Substitutions in a minibinder against carboxymuconolactone decarboxylase

The target is carboxymuconolactone decarboxylase from Halobacteria. Its site is built mostly from helices, mixing aromatic, aliphatic and charged side chains, with acidic loops alongside.

Target sequence: MARIDLPQQSDLPDEYQYLLGDDALGELELLQGIGANPRVLQTYMRHGTALWEHAGLASRDVELVILAVARELRSEYEWHQHVGLARDVGVEPDEIRAIAADCREAFAPADRALIDYARRAARRAVDEDTHDALAEHVGEETAAGVATLVGHYVGTAVVIDALALRPETEFVGWEPDDETIETYDDA

The starting binder has 65 residues in three helices and their loops: MSRRERLREKAKEAVEKVKREYEEKGGKLSPKQLEMLEDILTFFQAYGARRAPTVEQIARMLGIE

Predicted starting complex, target first:
Amino acid sequence: MARIDLPQQSDLPDEYQYLLGDDALGELELLQGIGANPRVLQTYMRHGTALWEHAGLASRDVELVILAVARELRSEYEWHQHVGLARDVGVEPDEIRAIAADCREAFAPADRALIDYARRAARRAVDEDTHDALAEHVGEETAAGVATLVGHYVGTAVVIDALALRPETEFVGWEPDDETIETYDDA
Amino acid sequence: MSRRERLREKAKEAVEKVKREYEEKGGKLSPKQLEMLEDILTFFQAYGARRAPTVEQIARMLGIE
């Protein structure tokens, strides 16, 4: 189903095998697929990690951006992987469904500014008002981090689609109920 | 404490144990091995690990079993 052979950890050169060494991470088709080029995989993972640590957002807010990008691009892989992760860092089930439904009323002004920005950035449609709304809440330094974070997850969706990569389990759905959100990645 | 926070703490503990045990054997981690440990500690956030690596897995990743 993937358009390339997905390497296992032992297929990588010794110095890169650690990139696929954790049972959970090593099983992700995204990382396996990029890992066909292990030098690119290493820098891809470090860049993504740097955005989590340095973009200027708390982990919860990073997940709001990712869910907004995934929904905007209709990336089932990114959405599926991040519903559970968002729960782990305090995004509520109602908020997940509200992002899927583009229900802006569910969000406080700062969250709304961030989600609106992420959606527009994903379709290359940020305007002055959207930028200013975000920067008012987070400042220019963090706004640059958020733009870069969106770019990373847009690029991730492109890779997933180009290589026909699949999540490990059945798609969670765009507006899953509370029970599904809490249990879908247990299987 | 969130599940991700618990996993990160477990990963930190495993990393520290690997470092301590290697140093007790007279070993010294190289700059490259220290970079790999930083990667191991931080990748959980970005890529969705659901389990922390074990001491044995970390040692194998570093090539110091």

The structures and binding outcomes here are all predictions, with no experimental measurements behind them. Each round makes substitutions in the current lead, the best binder so far, and is judged against it.

1. Here is the deal with D39->N + I40->M: it is predicted to bind far worse. In the starting design, binder D39 on helix 2 forms a salt bridge with target R46 and a hydrogen bond with target Y18, while binder I40 only grazes that tyrosine. The variant cannot be placed reliably on the target. Losing the negative charge is a plausible cause, although the methionine could contribute.

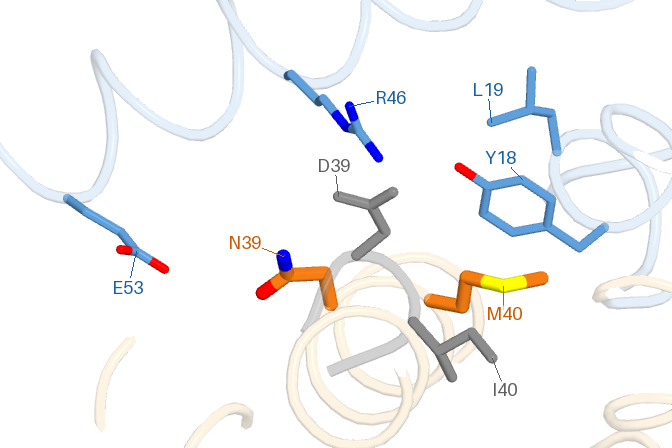
D39->N + I40->M overlaid on the earlier pose near target Y18 and R46, with old side chains gray, new ones orange and target residues blue. Here and below, any dashes link polar atoms that lie close in one sampled model; the discussion ignores those that don't recur across predictions.

2. Within the binding region, F43->N + A49->E disfavors predicted binding. Binder F43 on helix 2 lies against target L19, M45 and R46, whereas the smaller, polar asparagine reaches only M45. In the following loop, binder E49 trades alanine's packing on target L25 for a hydrogen bond to its backbone. Both substitutions give up nonpolar contact, which probably explains the decline.

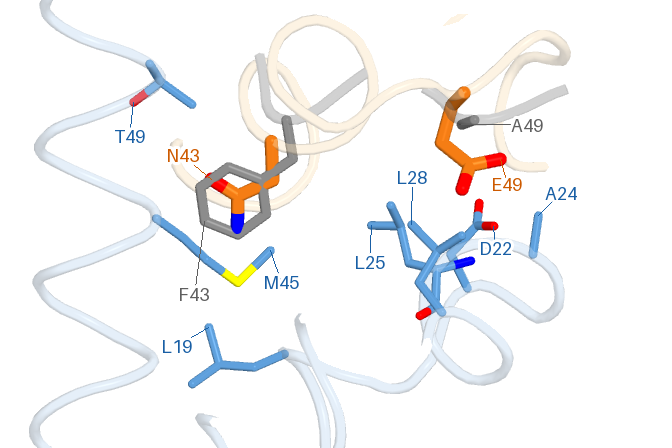
F43->N + A49->E beside target L19, L25 and M45.

3. The computed effect of R4->Y + D39->L on binding is strongly negative. Binder R4, at the start of helix 1, pairs with target E63, hydrogen bonds to the backbone of target L85 and rests against target W52. Neither replacement can form a salt bridge, and no dependable complex emerges, so the blame cannot be divided.

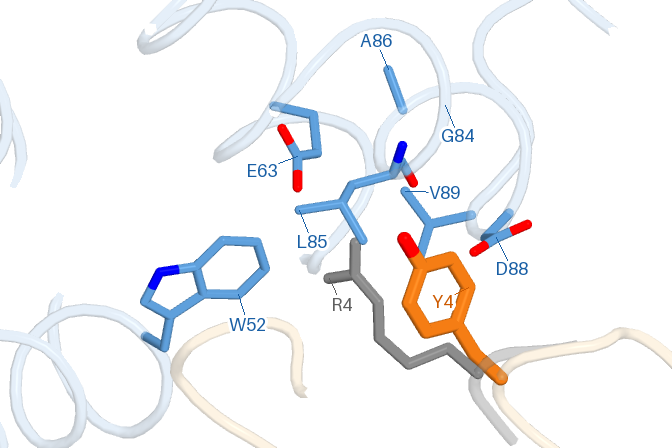
R4->Y overlaid on the earlier pose among target W52, E63, L85 and D88.

4. With E13->K + M61->Y, affinity is expected to increase. On helix 3, binder Y61 keeps methionine's packing against target Y18 and adds hydrogen bonds to target Q9 and the backbone of target D22. A ring with a polar tip seems well suited here. Binder position 13 makes no lasting contact either way, so tyrosine is the likelier contributor, though it is not tested alone. Both substitutions enter the current lead.

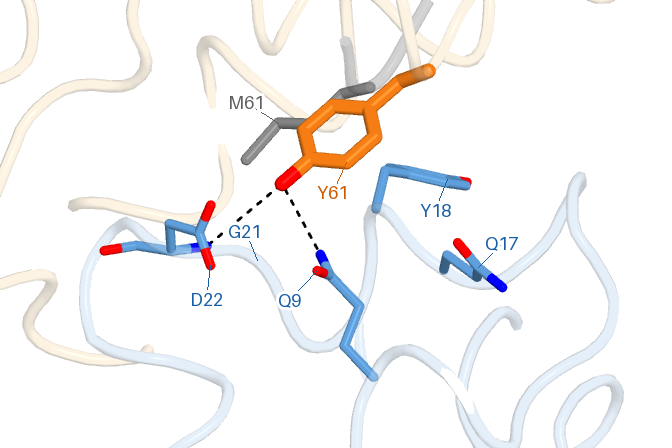
M61->Y with target Q9, Y18 and D22.

5. The story with D39->Y + Y47->V is much weaker predicted binding. In the current lead, binder Y47 reaches from the loop after helix 2 to target L31, Y44 and M45. Valine is probably too short to fill that space, and the charge facing target R46 disappears too. The variant finds no convincing placement, and either loss could be responsible.

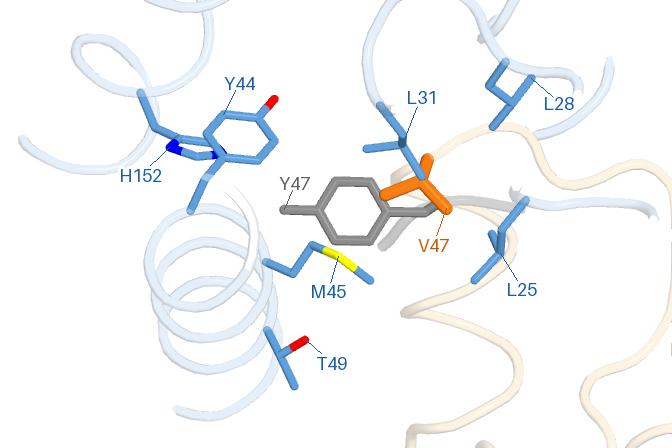
Y47->V among target L31, Y44, M45 and H152.

6. At the interface, F43->L + A49->M works against binding in the model. Binder L43 preserves much of phenylalanine's packing but misses target L19, as asparagine did. Binder M49 merely brushes target A24, where alanine sat against target D23 and L25. Some helix 1 contacts also go. Hydrophobicity alone is apparently insufficient without the matching shape.

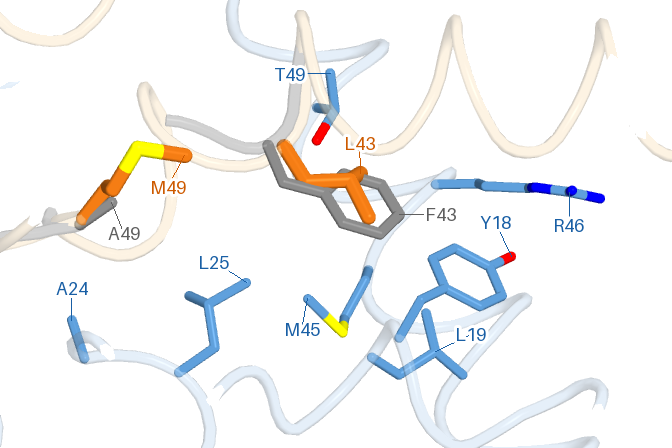
F43->L + A49->M near target L19, A24, L25 and M45.

7. The predicted effect of F44->Y + A49->Y is about neutral, so the current lead stays. Binder position 44 hardly engages the target with either ring. Binder Y49 lies against target A24 and L25, but nearby binder R51 loses contacts with target D23 and A24. The gains and losses may simply cancel.

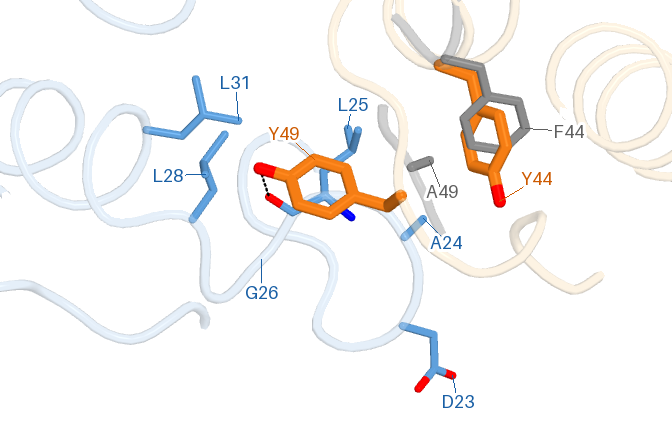
F44->Y + A49->Y beside target D23, A24 and L25.

8. Given D39->N + R51->Y, predicted affinity falls sharply. Binder R51, a loop residue, normally hydrogen bonds to the backbone of target D22 and D23 and forms a salt bridge with target E27. Tyrosine removes a charge that suits this acidic stretch, while asparagine again removes the charge opposite target R46. There is no trustworthy complex to help separate these effects.

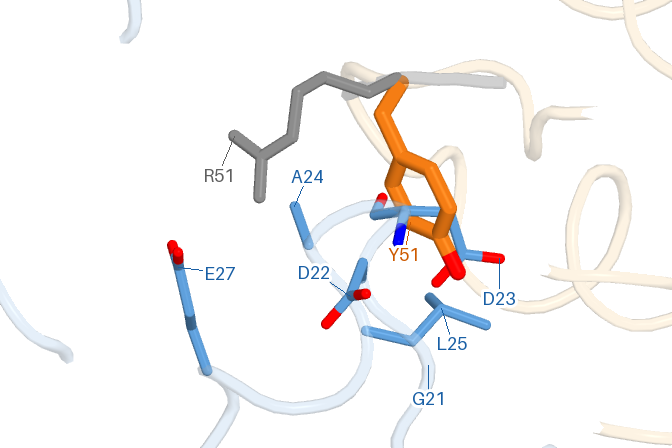
R51->Y overlaid on the earlier pose by target D22, D23, A24 and E27.

9. As for D39->Y + F44->Y, it is modelled to bind far worse, with no well-defined docking. Binder F44->Y was tolerated alongside a different partner in round 7, so suspicion falls on binder position 39. A bulky, neutral ring is presumably a poor replacement for a compact carboxylate engaging target Y18 and R46.

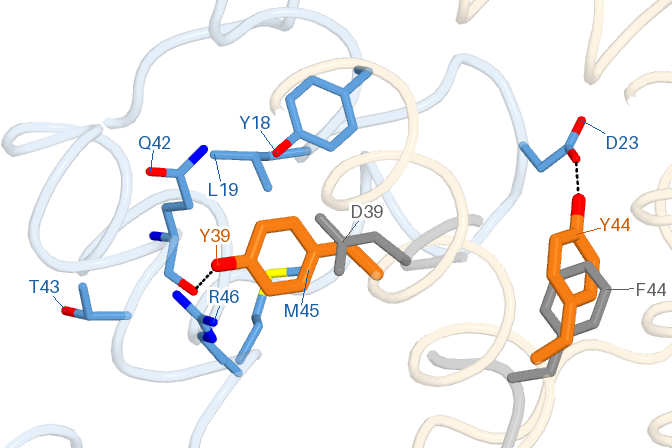
D39->Y + F44->Y with target Y18, D23 and R46.

10. On helix 2, M36->L + D39->M strongly disfavors predicted binding. Binder M36 ordinarily leans on target Y18, but the variant's position is too uncertain to say whether leucine does. Every variant lacking binder D39 has fared this badly, whatever the accompanying substitution, which suggests that its salt bridge and hydrogen bond anchor the helix.

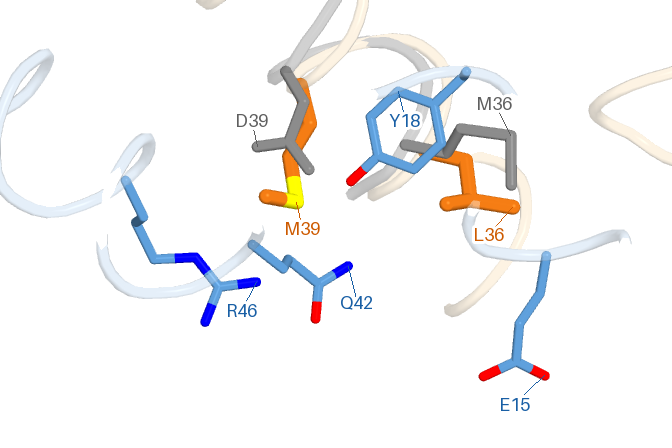
M36->L + D39->M near target E15, Y18 and R46.

11. The effect of Q45->I + A49->P on computed binding is roughly neutral, and neither is kept. Binder I45, late in helix 2, retains glutamine's contact with target W52 and adds target E53. Binder P49 holds on to target L25 but loses target D23, and binder Y47 gives up hydrogen bonds to the target backbone, perhaps offsetting the added packing.

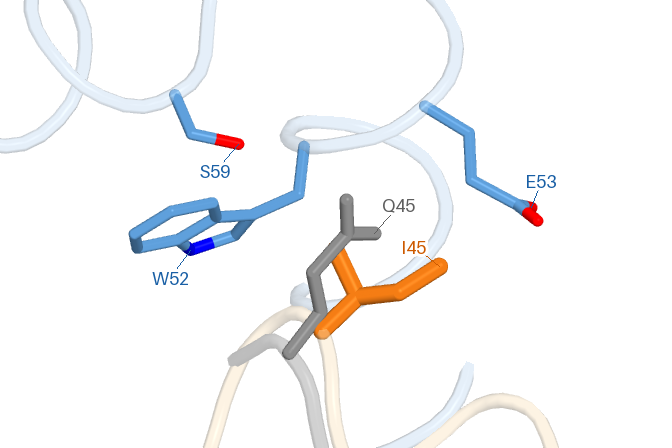
Q45->I beside target W52 and E53.

12. In the event of I40->L + Q45->Y, affinity is expected to drop steeply. No reliable bound structure results, so contacts cannot explain it. Tyrosine may be too large where binder Q45 meets target W52. Alternatively, binder I40, which scarcely reaches the target, may matter to the binder's own fold.

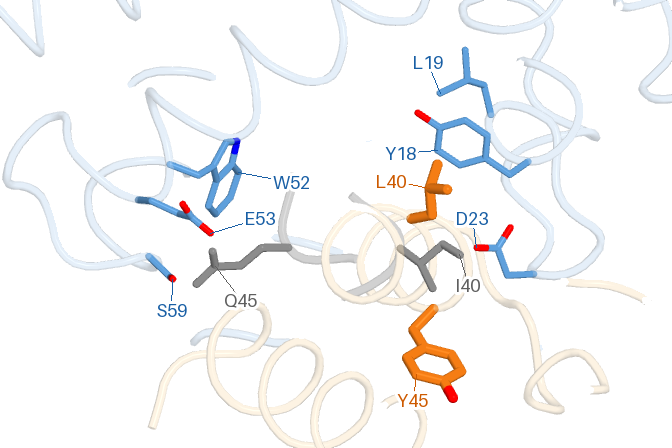
I40->L + Q45->Y overlaid on the earlier pose near target Y18, W52 and E53.

13. The verdict on Q45->I + G48->P is better predicted binding. Binder I45 now nestles against target T49, W52 and E53, and binder P48 packs against target L85, which glycine hardly reached. Proline may also stiffen the loop. The same isoleucine brought no net gain in round 11, so the proline's placement seems to matter, possibly in cooperation with it. Both substitutions join the current lead.

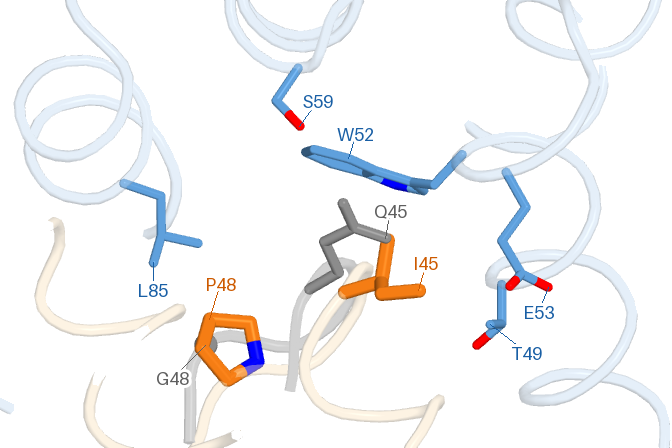
Q45->I + G48->P with target T49, W52, E53 and L85.

14. Within helix 1, K17->R + K25->R has an essentially neutral influence on predicted binding and is not adopted. Neither binder position makes a persistent target contact before or after, and both stay positive, so there is little reason for the interface to respond.

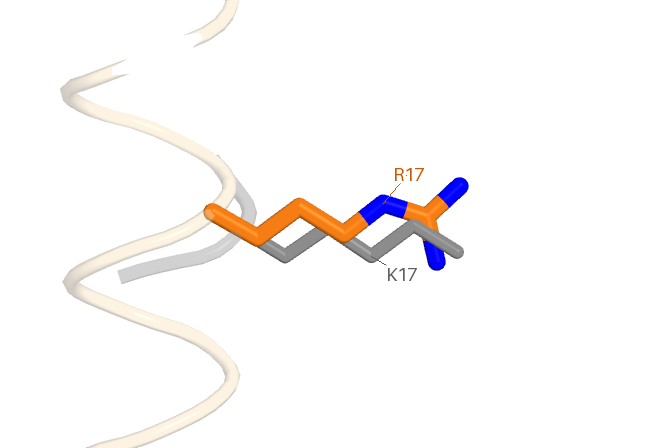
K17->R, with no target residue close enough to be drawn.

15. The modelled effect of M36->I + Q57->E on binding is negative. Binder I36 still touches target Y18. On helix 3, however, binder Q57 had hydrogen bonded to target D22, and glutamate instead puts a negative charge beside that aspartate. Repulsion is the likely problem, especially as binder A49 and R51 also lose contacts with the same acidic loop.

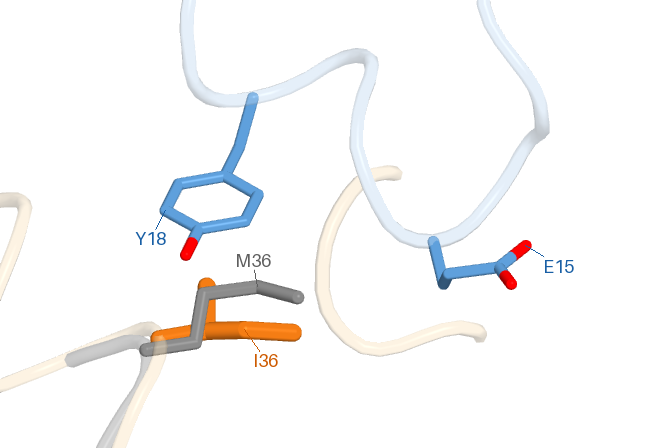
M36->I beside target E15 and Y18.

16. With R4->F + Y47->M, affinity is predicted to decrease greatly. Binder F4 finds packing on target L85, D88 and V89, but forfeits arginine's salt bridges to target E63 and D88 and its hydrogen bonds. Binder M47 touches target L25, L31 and M45, yet loses target Y44 and the hydrogen bond that tyrosine makes to target H152 in the current lead. The new packing apparently cannot repay these combined losses.

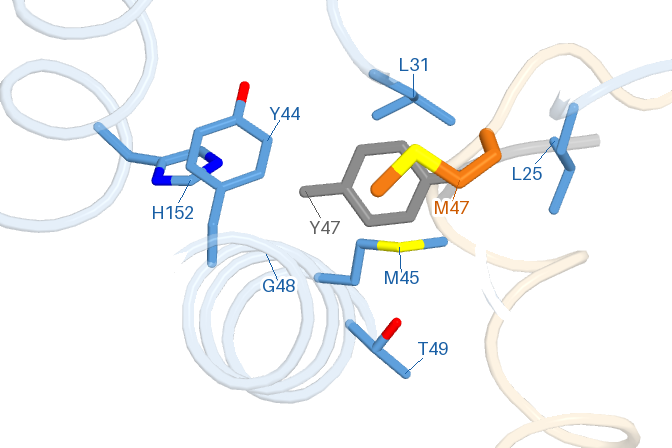
Y47->M among target L25, L31, Y44, M45 and H152.

17. The upshot of Y47->F + R50->K is about the same predicted binding, leaving the current lead in place. Binder F47 sits against target L31, Y44 and M45 without the bond to target H152, suggesting that the ring matters more than its hydroxyl. Binder K50 only skims target A24, where arginine packed, at little apparent cost.

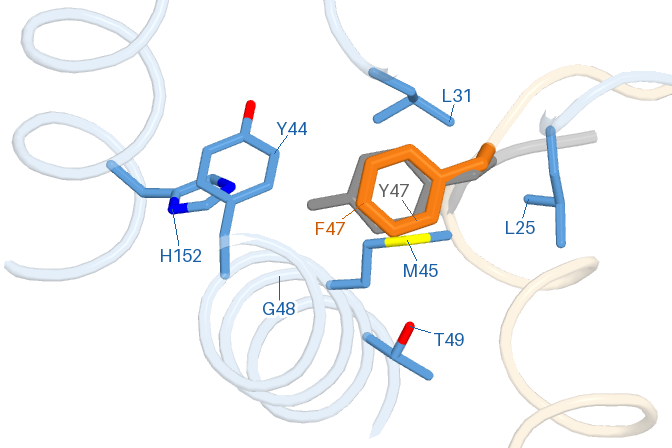
Y47->F among target L31, Y44, M45 and H152.

18. In the binding region, R4->Y + R51->Y disfavors computed binding. Binder Y4 holds no stable target contact, and binder Y51 barely reaches target D22 and D23, so both acidic patches lose an arginine partner. Still, a complex is predicted, unlike in rounds 3 and 8. Although the current lead has changed since then, this again implicates binder D39 in those larger losses.

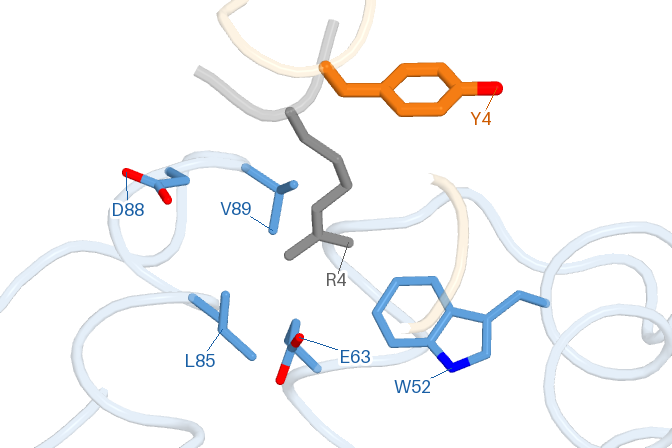
R4->Y near target W52, E63, L85 and D88.

The best design overall comes from round 13 and carries E13->K + Q45->I + G48->P + M61->Y. It is predicted to bind far better than the start, with a confidently modelled interface.

Final sequence: MSRRERLREKAKKAVEKVKREYEEKGGKLSPKQLEMLEDILTFFIAYPARRAPTVEQIARYLGIE

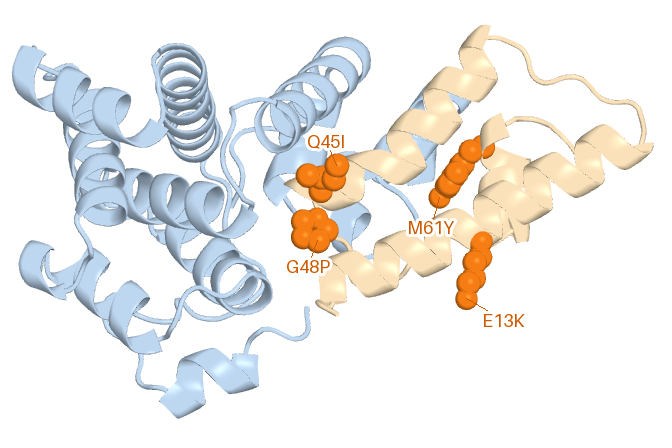
The whole final complex, with the target pale blue, the binder pale orange and side chains that differ from the start as orange spheres.

The predictions most consistently favor aspartate at binder position 39, facing target Y18 and R46. They also favor arginine at binder position 4, for target E63 and D88, and aromatic rings around target M45: phenylalanine at binder position 43 and tyrosine or phenylalanine at 47. The gains come with binder Y61 near target Q9 and Y18, and with binder I45 plus P48 against target W52 and L85. Since substitutions came in pairs, these individual preferences remain inferences.

Along the target's acidic loop, the models prefer neutral or positive hydrogen bond donors, such as binder Q57 and R51. Binder position 49 accepts alanine, proline or tyrosine, all of which keep packing against target L25. The predictions argue against removing the charges at binder positions 4 and 39, replacing the rings at 43 and 47 with nonaromatic side chains, placing an acid beside target D22 and, less certainly, putting a bulky ring at binder position 45.